Q: The target is an Immunity protein 52 domain-containing protein, with this sequence: MSITNPQVIDIWVIPTWEPSNIVLIISDHLEWGDKAQQGEHLQLLQDKINTYVAFIESGEIYTEIPGALGKSPLIRINGLYELPEQGEFFIDRAAEVLKEVGIRLEFVLDENETIRNM

The starting binder is a nanobody, numbered sequentially like the target: DVQLVESGGGLVQAGGSLRLSCAASGFIFSSWDMYWGRQAPGKGREWVSGIVSRSGSTAYASSVKGRFTISRDNAKNTLYLQMNNLKPEDTALYYCAKYGLGVDSDGELTMDRYWGQGTQVTVSS

A model of the two together, with the target as the first chain:
Amino acid sequence: MSITNPQVIDIWVIPTWEPSNIVLIISDHLEWGDKAQQGEHLQLLQDKINTYVAFIESGEIYTEIPGALGKSPLIRINGLYELPEQGEFFIDRAAEVLKEVGIRLEFVLDENETIRNM
Amino acid sequence: DVQLVESGGGLVQAGGSLRLSCAASGFIFSSWDMYWGRQAPGKGREWVSGIVSRSGSTAYASSVKGRFTISRDNAKNTLYLQMNNLKPEDTALYYCAKYGLGVDSDGELTMDRYWGQGTQVTVSS
Repeated sequence: MSITNPQVIDIWVIPTWEPSNIVLIISDHLEWGDKAQQGEHLQLLQDKINTYVAFIESGEIYTEIPGALGKSPLIRINGLYELPEQGEFFIDRAAEVLKEVGIRLEFVLDENETIRNM
Repeated sequence: DVQLVESGGGLVQAGGSLRLSCAASGFIFSSWDMYWGRQAPGKGREWVSGIVSRSGSTAYASSVKGRFTISRDNAKNTLYLQMNNLKPEDTALYYCAKYGLGVDSDGELTMDRYWGQGTQVTVSS
């Protein structure tokens, strides 16, 4: 559903503690597996990121989320599993190039609900 | 140099069809996701459709879904938009675009933002 459906924006939020930002969240529930599976996983992630980038760059974000106007976009990947080495390299590189166009990218290991409720 | 050149626009009656083409050069076309957008006079840009390079998966804005079909021919470096059952509200400048992450000619991951000059589509009632 989430990362396996590249045509969908999973979740968005305007955080009360950072109201100048609009956070677009990718839910990544896939395990990384062996090197071949990691490569396929990264390709799915790239496809999903590109859907989010198109949502921002086309201006569709302002039609669907009027409150996003004037806010800085952050694409956050909430992953259930830690990034492998090639995943860390991909995220670092993608974040670097997206920053040049004013889009932040980050990966966050999704902590269990107990941590979020504390 | 990256070039995106649209063609196939024109004047058509409501209910009619047009097929837009976008000739691409200056990059590895098959490696990049491609998009169609449009802009009506006095209005903001609107995303219309996209096609993913790796899978060929397509997506459409709700206003055109079922009427428009995006496709690509990687051998000809050409992107297409088949527009059927056209309505007056489809009147706009249509442009193809190259957004997002991809691989440049050196094999490096990069982010691009290019669009063509566009081709005018006018739908009369």

A: All the structures and binding outcomes here are computed predictions, and none comes from an assay.

Q: Take the starting nanobody as the baseline and evaluate p.Val52Lys in CDR2: better binder, worse binder, or equivalent?

A: A better binder, by prediction. The binder's Val52 only grazes the target's Gln7 and Asp47. Lysine reaches further, lying against Asp47 and hydrogen bonding to its backbone and to the target's Thr51. The likely benefit is that a long side chain with a donor at its tip suits this polar patch better than a short, greasy one. The edit joins the baseline.

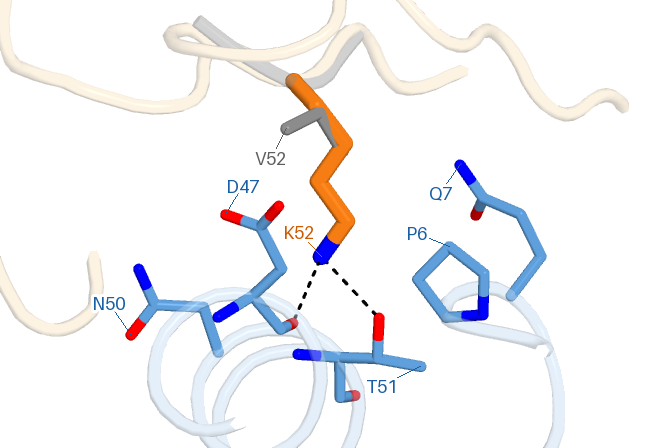
The p.Val52Lys edit, with the old side chain in gray, the new one in orange, and target residues Pro6, Gln7, Asp47, Asn50 and Thr51 in blue. Throughout, dashed lines are the polar contacts of just the one model drawn; the text follows the consensus of the predictions, so the two can differ.

Q: Does combining p.Arg54Ser in CDR2 with p.Val103Tyr in CDR3 favour binding or disfavour it?

A: The predictions favour it. The binder's Arg54 forms salt bridges with the target's Glu40 and Asp47 and a hydrogen bond to Gln43. Serine gives these up, but stays against Gln43 and hydrogen bonds to Asp47. The binder's Val103 has no consistent contact, and tyrosine there just brushes the target's Gln46 and Phe90. These contacts don't readily explain the gain, and neither edit can be credited alone. Both are carried forward.

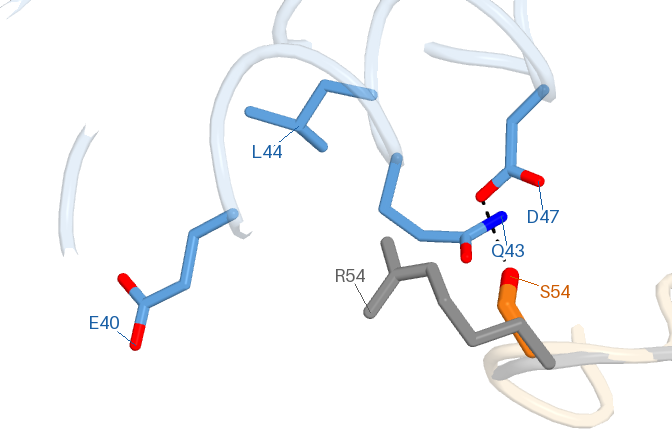
The p.Arg54Ser edit beside target residues Glu40, Gln43, Leu44 and Asp47.

Q: Would the p.Leu109Phe variant bind the target better or worse than the baseline?

A: Worse, as modelled. Leu109, in CDR3, rests against Phe90, Arg93 and Ala94 on a target helix, with a backbone hydrogen bond to Arg93. Phenylalanine keeps all of this and also reaches the target's Gln46, so no lost contact accounts for the drop. Perhaps the rigid ring fits this surface less comfortably. Leu109 stays.

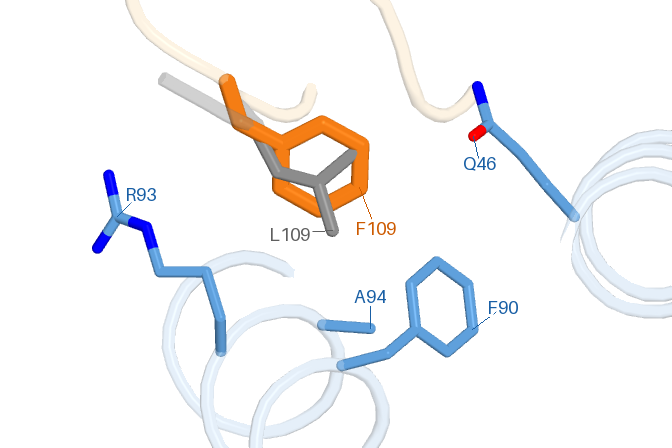
The p.Leu109Phe edit with target residues Gln46, Phe90, Arg93 and Ala94.

Q: Does the p.Ser54Tyr variant gain or lose affinity compared with the baseline?

A: Neither; predicted affinity is about the same. Tyrosine keeps this CDR2 position against the target's Gln43 but drops the hydrogen bond to Asp47. Meanwhile, the binder's Ser55 picks up a hydrogen bond to Asp47, and its Arg113 gains one to the backbone of the target's Val101, which may offset the loss. The baseline keeps Ser54.

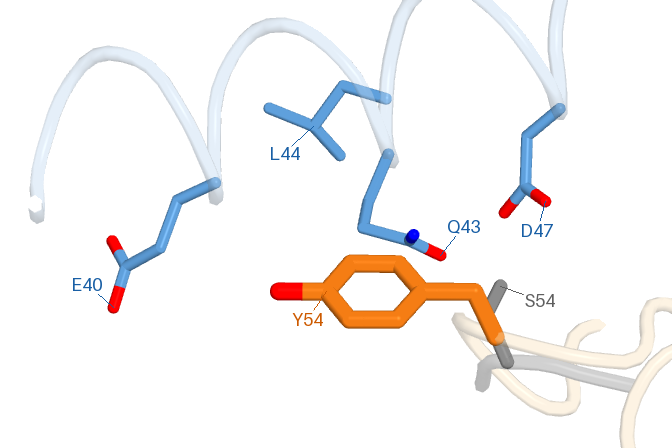
The p.Ser54Tyr edit with target residues Glu40, Gln43, Leu44 and Asp47.

Q: Does p.Lys52Ser make the association with the target less stable?

A: Yes, it is predicted to be far less stable. Lysine's hydrogen bonds to the target's Thr51 and Asp47 backbone disappear, and serine hardly reaches Asp47. The binder's Ser54 also loses its bond to Asp47, while its Tyr99 and Met111 lose contact with the target's Glu57. Serine can donate a hydrogen bond, but it seems too short to do so from here. The baseline is unchanged.

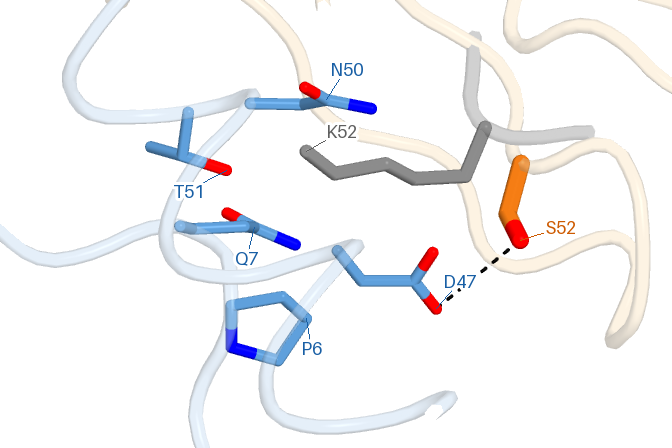
The p.Lys52Ser edit near target residues Pro6, Gln7, Asp47, Asn50 and Thr51.

Q: Rate p.Ser54Ala together with p.Tyr99Arg: helps, hurts, or neutral?

A: Neutral, in the predictions. Ala54 still touches the target's Gln43 and bonds to Asp47 through its own backbone. In CDR3, Tyr99 lies against the target's Ala54 and Glu57, which arginine only skims.

Elsewhere, the binder gains hydrogen bonds from Ser31 to the target's Gln46, and from Ser53 and Ser55 to Asp47. It loses Asp33's bond to the target's Asn50, along with the contacts of Tyr35 and Trp47 with the target's Ala54 and Ser58. Gains and losses may cancel, though the effects of the two edits can't be separated. Neither is kept.

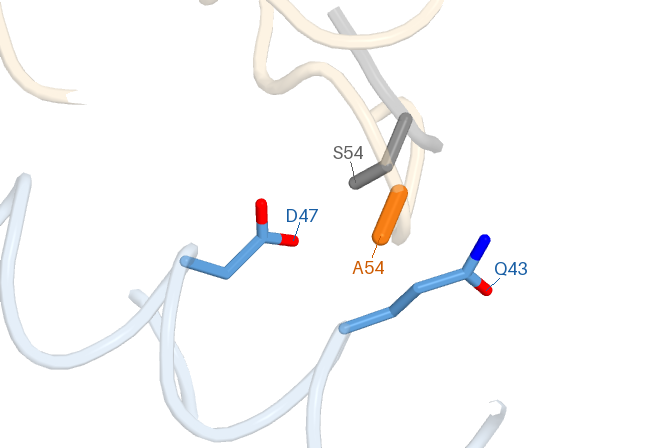
The p.Ser54Ala edit with target residues Gln43 and Asp47.

Q: Evaluate p.Lys52Arg: better binder, worse binder, or equivalent?

A: A better binder is predicted. Like lysine, arginine lies against the target's Asp47 and hydrogen bonds to its backbone and to Thr51. It adds a bond to the backbone of Pro6, in a target loop. Its broad guanidinium group offers donors in several directions, which plausibly lets it engage loop and helix at once. Arg52 enters the baseline.

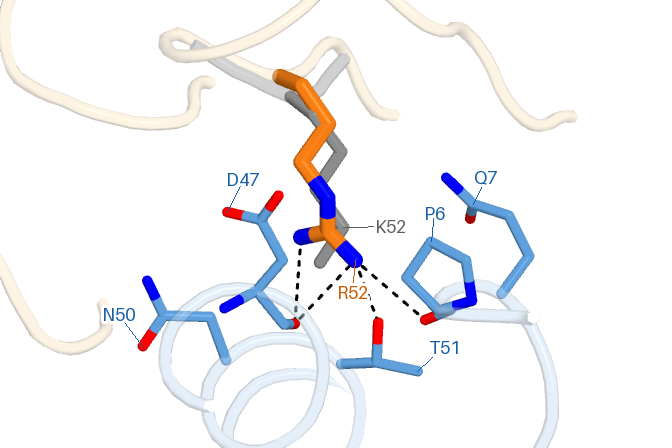
The p.Lys52Arg edit among target residues Pro6, Gln7, Asp47, Asn50 and Thr51.

Q: Does p.Asp33Leu, in CDR1, favour binding or disfavour it?

A: It strongly disfavours binding, as computed. The binder's Asp33 sits near the like-charged Asp47 of the target, but it also hydrogen bonds to the target's Asn50. Leucine removes both the charge and the bond, and scarcely meets Asn50. The binder's Tyr35 loses contact with the target's Ala54, and framework Trp47 with the target's Ser58 and Glu60.

New contacts from the binder's Ser31, Arg52 and Ser53 don't make up the difference. The bond to Asn50 may help seat this face of the nanobody, and seems worth more than relief from any repulsion. Asp33 stays.

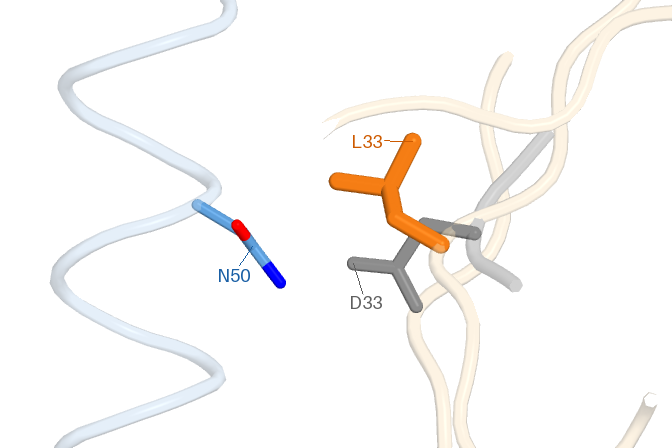
The p.Asp33Leu edit next to target residue Asn50.

Q: Would the p.Arg113Tyr variant bind better or worse than the baseline?

A: It is expected to bind far worse. Arg113, in CDR3, forms a salt bridge with the target's Glu57 and leans on Val101, whereas tyrosine finds no lasting contact. The binder's Tyr35, Trp47 and Met111 also lose contacts, although its Leu101 gains a backbone hydrogen bond to the target's Gln46. Losing the charge pair is a likely cause. The edit is dropped.

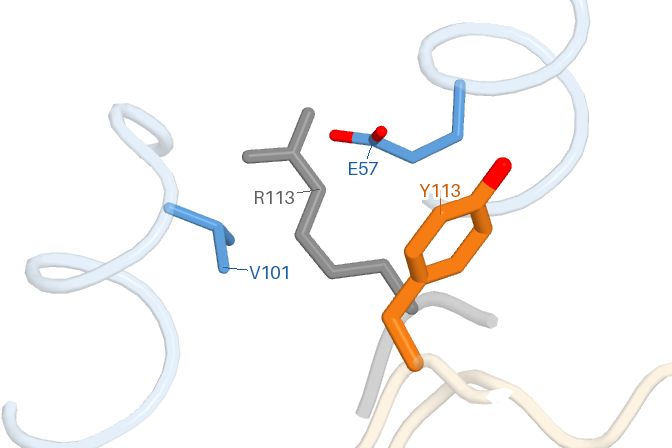
The p.Arg113Tyr edit with target residues Glu57 and Val101.

Q: Does a variant with both p.Tyr99Phe and p.Arg113Ser gain or lose affinity?

A: It loses a great deal of predicted affinity. Phe99 keeps tyrosine's contacts with the target's Ala54 and Glu57 and adds Ser58. Ser113 hydrogen bonds to Glu57, but has neither the salt bridge nor the contact with Val101. The binder's Trp47 and Met111 lose contacts, while its Leu101 and Trp115 gain some. The result fits a need for arginine at 113, as the previous variant suggests, but a cost from Phe99 can't be excluded. Neither edit is kept.

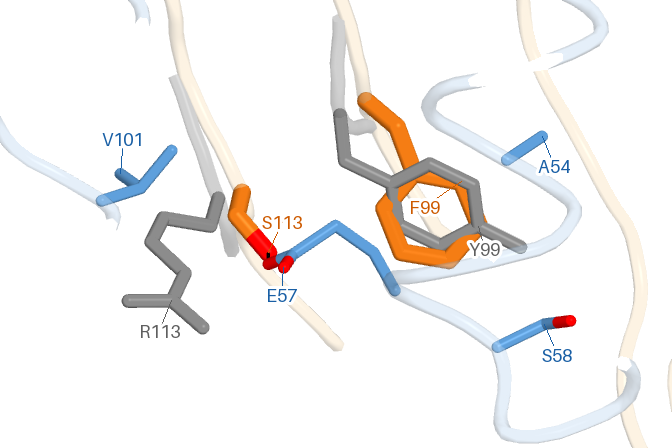
The p.Tyr99Phe and p.Arg113Ser edits with target residues Ala54, Glu57, Ser58 and Val101.

Q: Does p.Tyr35Trp make the association less stable?

A: Yes, the modelled association is much less stable. Tyr35, in CDR1, sits against the target's Ala54. Tryptophan retains that contact and extends to Asn50. The binder's Met111 loses touch with the target's Glu57, and its Leu101 gains a backbone bond to Gln46. Such modest changes don't explain so large a drop, though the bigger ring might crowd its neighbours. Tyr35 remains.

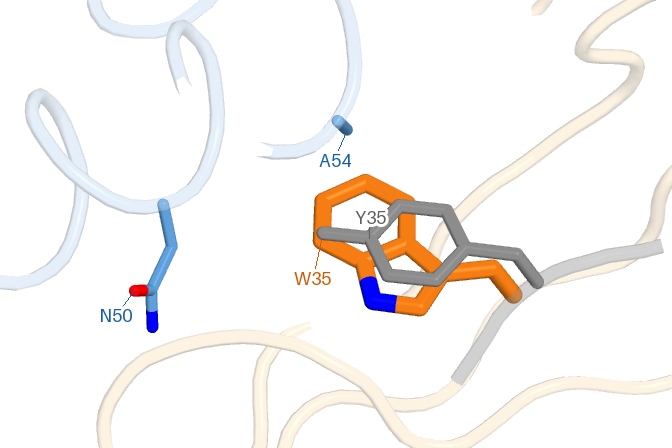
The p.Tyr35Trp edit beside target residues Asn50 and Ala54.

Q: Rate p.Leu101Asn: helps, hurts, or neutral?

A: It hurts predicted binding badly. Leu101, in CDR3, nestles among the target's Gln46, Ile49, Ala94 and Leu98, and its backbone hydrogen bonds to Asn50. With asparagine, the binder can't be placed reliably on the target, so no new contacts can be described. Asparagine is close to leucine in size, but burying its polar amide in this largely hydrophobic site is probably costly. The baseline keeps Leu101.

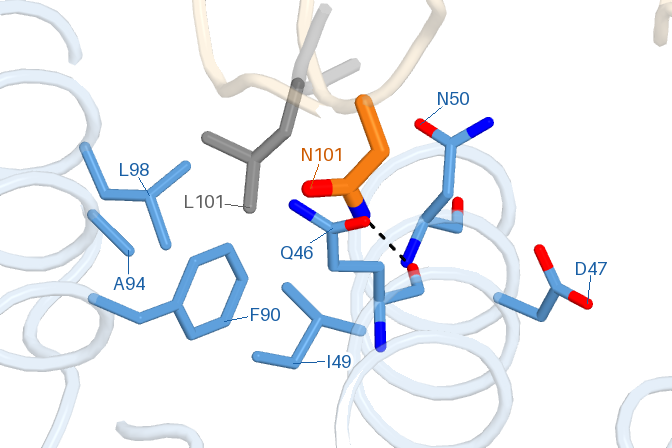
The p.Leu101Asn edit with target residues including Gln46, Ile49, Asn50, Ala94 and Leu98.

Q: Evaluate p.Met111Glu: better binder, worse binder, or equivalent?

A: A worse binder, by prediction. Met111, in CDR3, spreads across the target's Val53, Glu57, Val97, Leu98 and Val101. Glutamate holds on to the last three but loses Val53 and Glu57. The binder's Tyr103 gains a hydrogen bond to the target's Gln46, and its Arg113 settles against Glu57, without rescuing the variant. A negative charge probably suits this greasy patch poorly, especially with an acidic residue at its edge. Met111 stays.

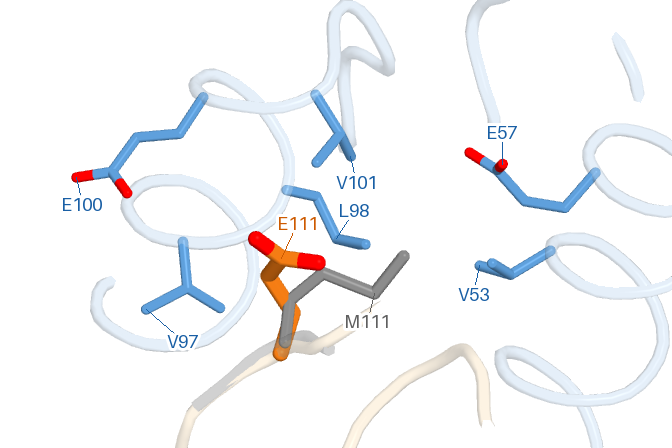
The p.Met111Glu edit with target residues Val53, Glu57, Val97, Leu98, Glu100 and Val101.

Q: Does p.Arg52Asn favour binding or disfavour it?

A: It heavily disfavours predicted binding. Asparagine still touches the target's Asp47, but makes none of arginine's hydrogen bonds to Thr51 or to the backbones of Pro6 and Asp47. The binder's Trp47 and Met111 also lose contacts, while its Leu101 gains a backbone bond to the target's Gln46. As with serine here, polarity without reach appears insufficient. Arg52 is retained.

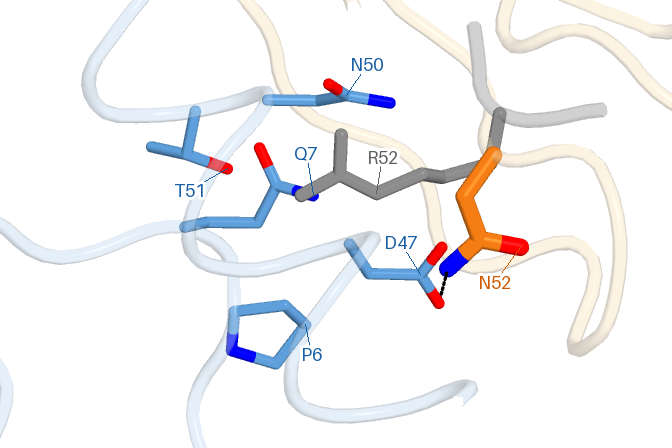
The p.Arg52Asn edit near target residues Pro6, Gln7, Asp47, Asn50 and Thr51.

Q: With Arg52 now in place, would the p.Ser54Tyr variant bind better or worse than the baseline?

A: Far worse, as modelled. Tyrosine again touches the target's Gln43 and forfeits the hydrogen bond to Asp47. This time no replacement bonds appear, and the binder's Trp47 and Met111 lose contact with the target's Glu60 and Glu57, respectively. The same edit is about neutral alongside Lys52, so its effect seems to depend on that neighbour. Arginine may leave CDR2 less freedom to adjust around a bulky ring. Ser54 stays.

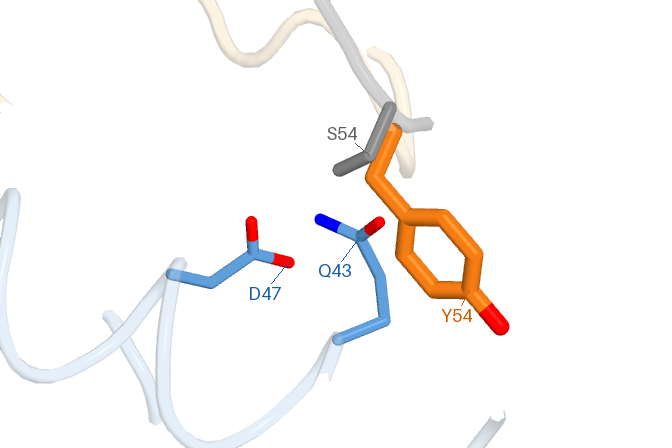
The p.Ser54Tyr edit with target residues Gln43 and Asp47.

Q: Which design is best overall?

A: The one carrying p.Val52Arg, p.Arg54Ser and p.Val103Tyr relative to the start. It is predicted to bind far better than the starting nanobody, and its interface is modelled with confidence.

Its sequence is: DVQLVESGGGLVQAGGSLRLSCAASGFIFSSWDMYWGRQAPGKGREWVSGIRSSSGSTAYASSVKGRFTISRDNAKNTLYLQMNNLKPEDTALYYCAKYGLGYDSDGELTMDRYWGQGTQVTVSS

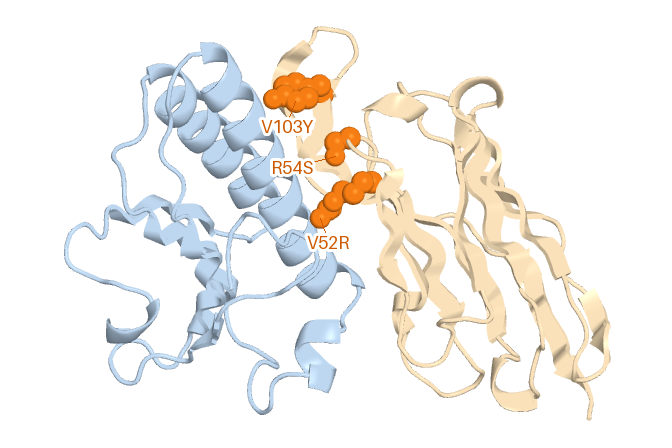
The whole final complex, with the target in pale blue, the binder in pale orange, and the side chains that differ from the start as orange spheres.

Q: What does this target want from a binder?

A: At the polar patch around the target's Asp47, the predictions favour a long hydrogen bond donor at binder position 52, with arginine ahead of lysine and both ahead of the shorter residues tried. Alongside Arg52, they favour the small Ser54 over tyrosine. They also favour keeping Asp33, which bonds to the target's Asn50, despite the like charge nearby.

Across the target's helices, they favour aliphatic side chains from CDR3, namely Leu101, Leu109 and Met111, with a positive Arg113 to pair with the target's Glu57. The binder's aromatic Tyr35, Trp47 and Tyr99 cover the target's stretch from Ala54 to Glu60. The separate value of the binder's Tyr103 is unknown.

The predictions argue against shortening binder residue 52, putting leucine at 33, placing polar or charged groups at 101 or 111, and giving up the charge at 113. They also argue against extra bulk at 35 or 109, where larger side chains touch more of the target yet are expected to bind less well.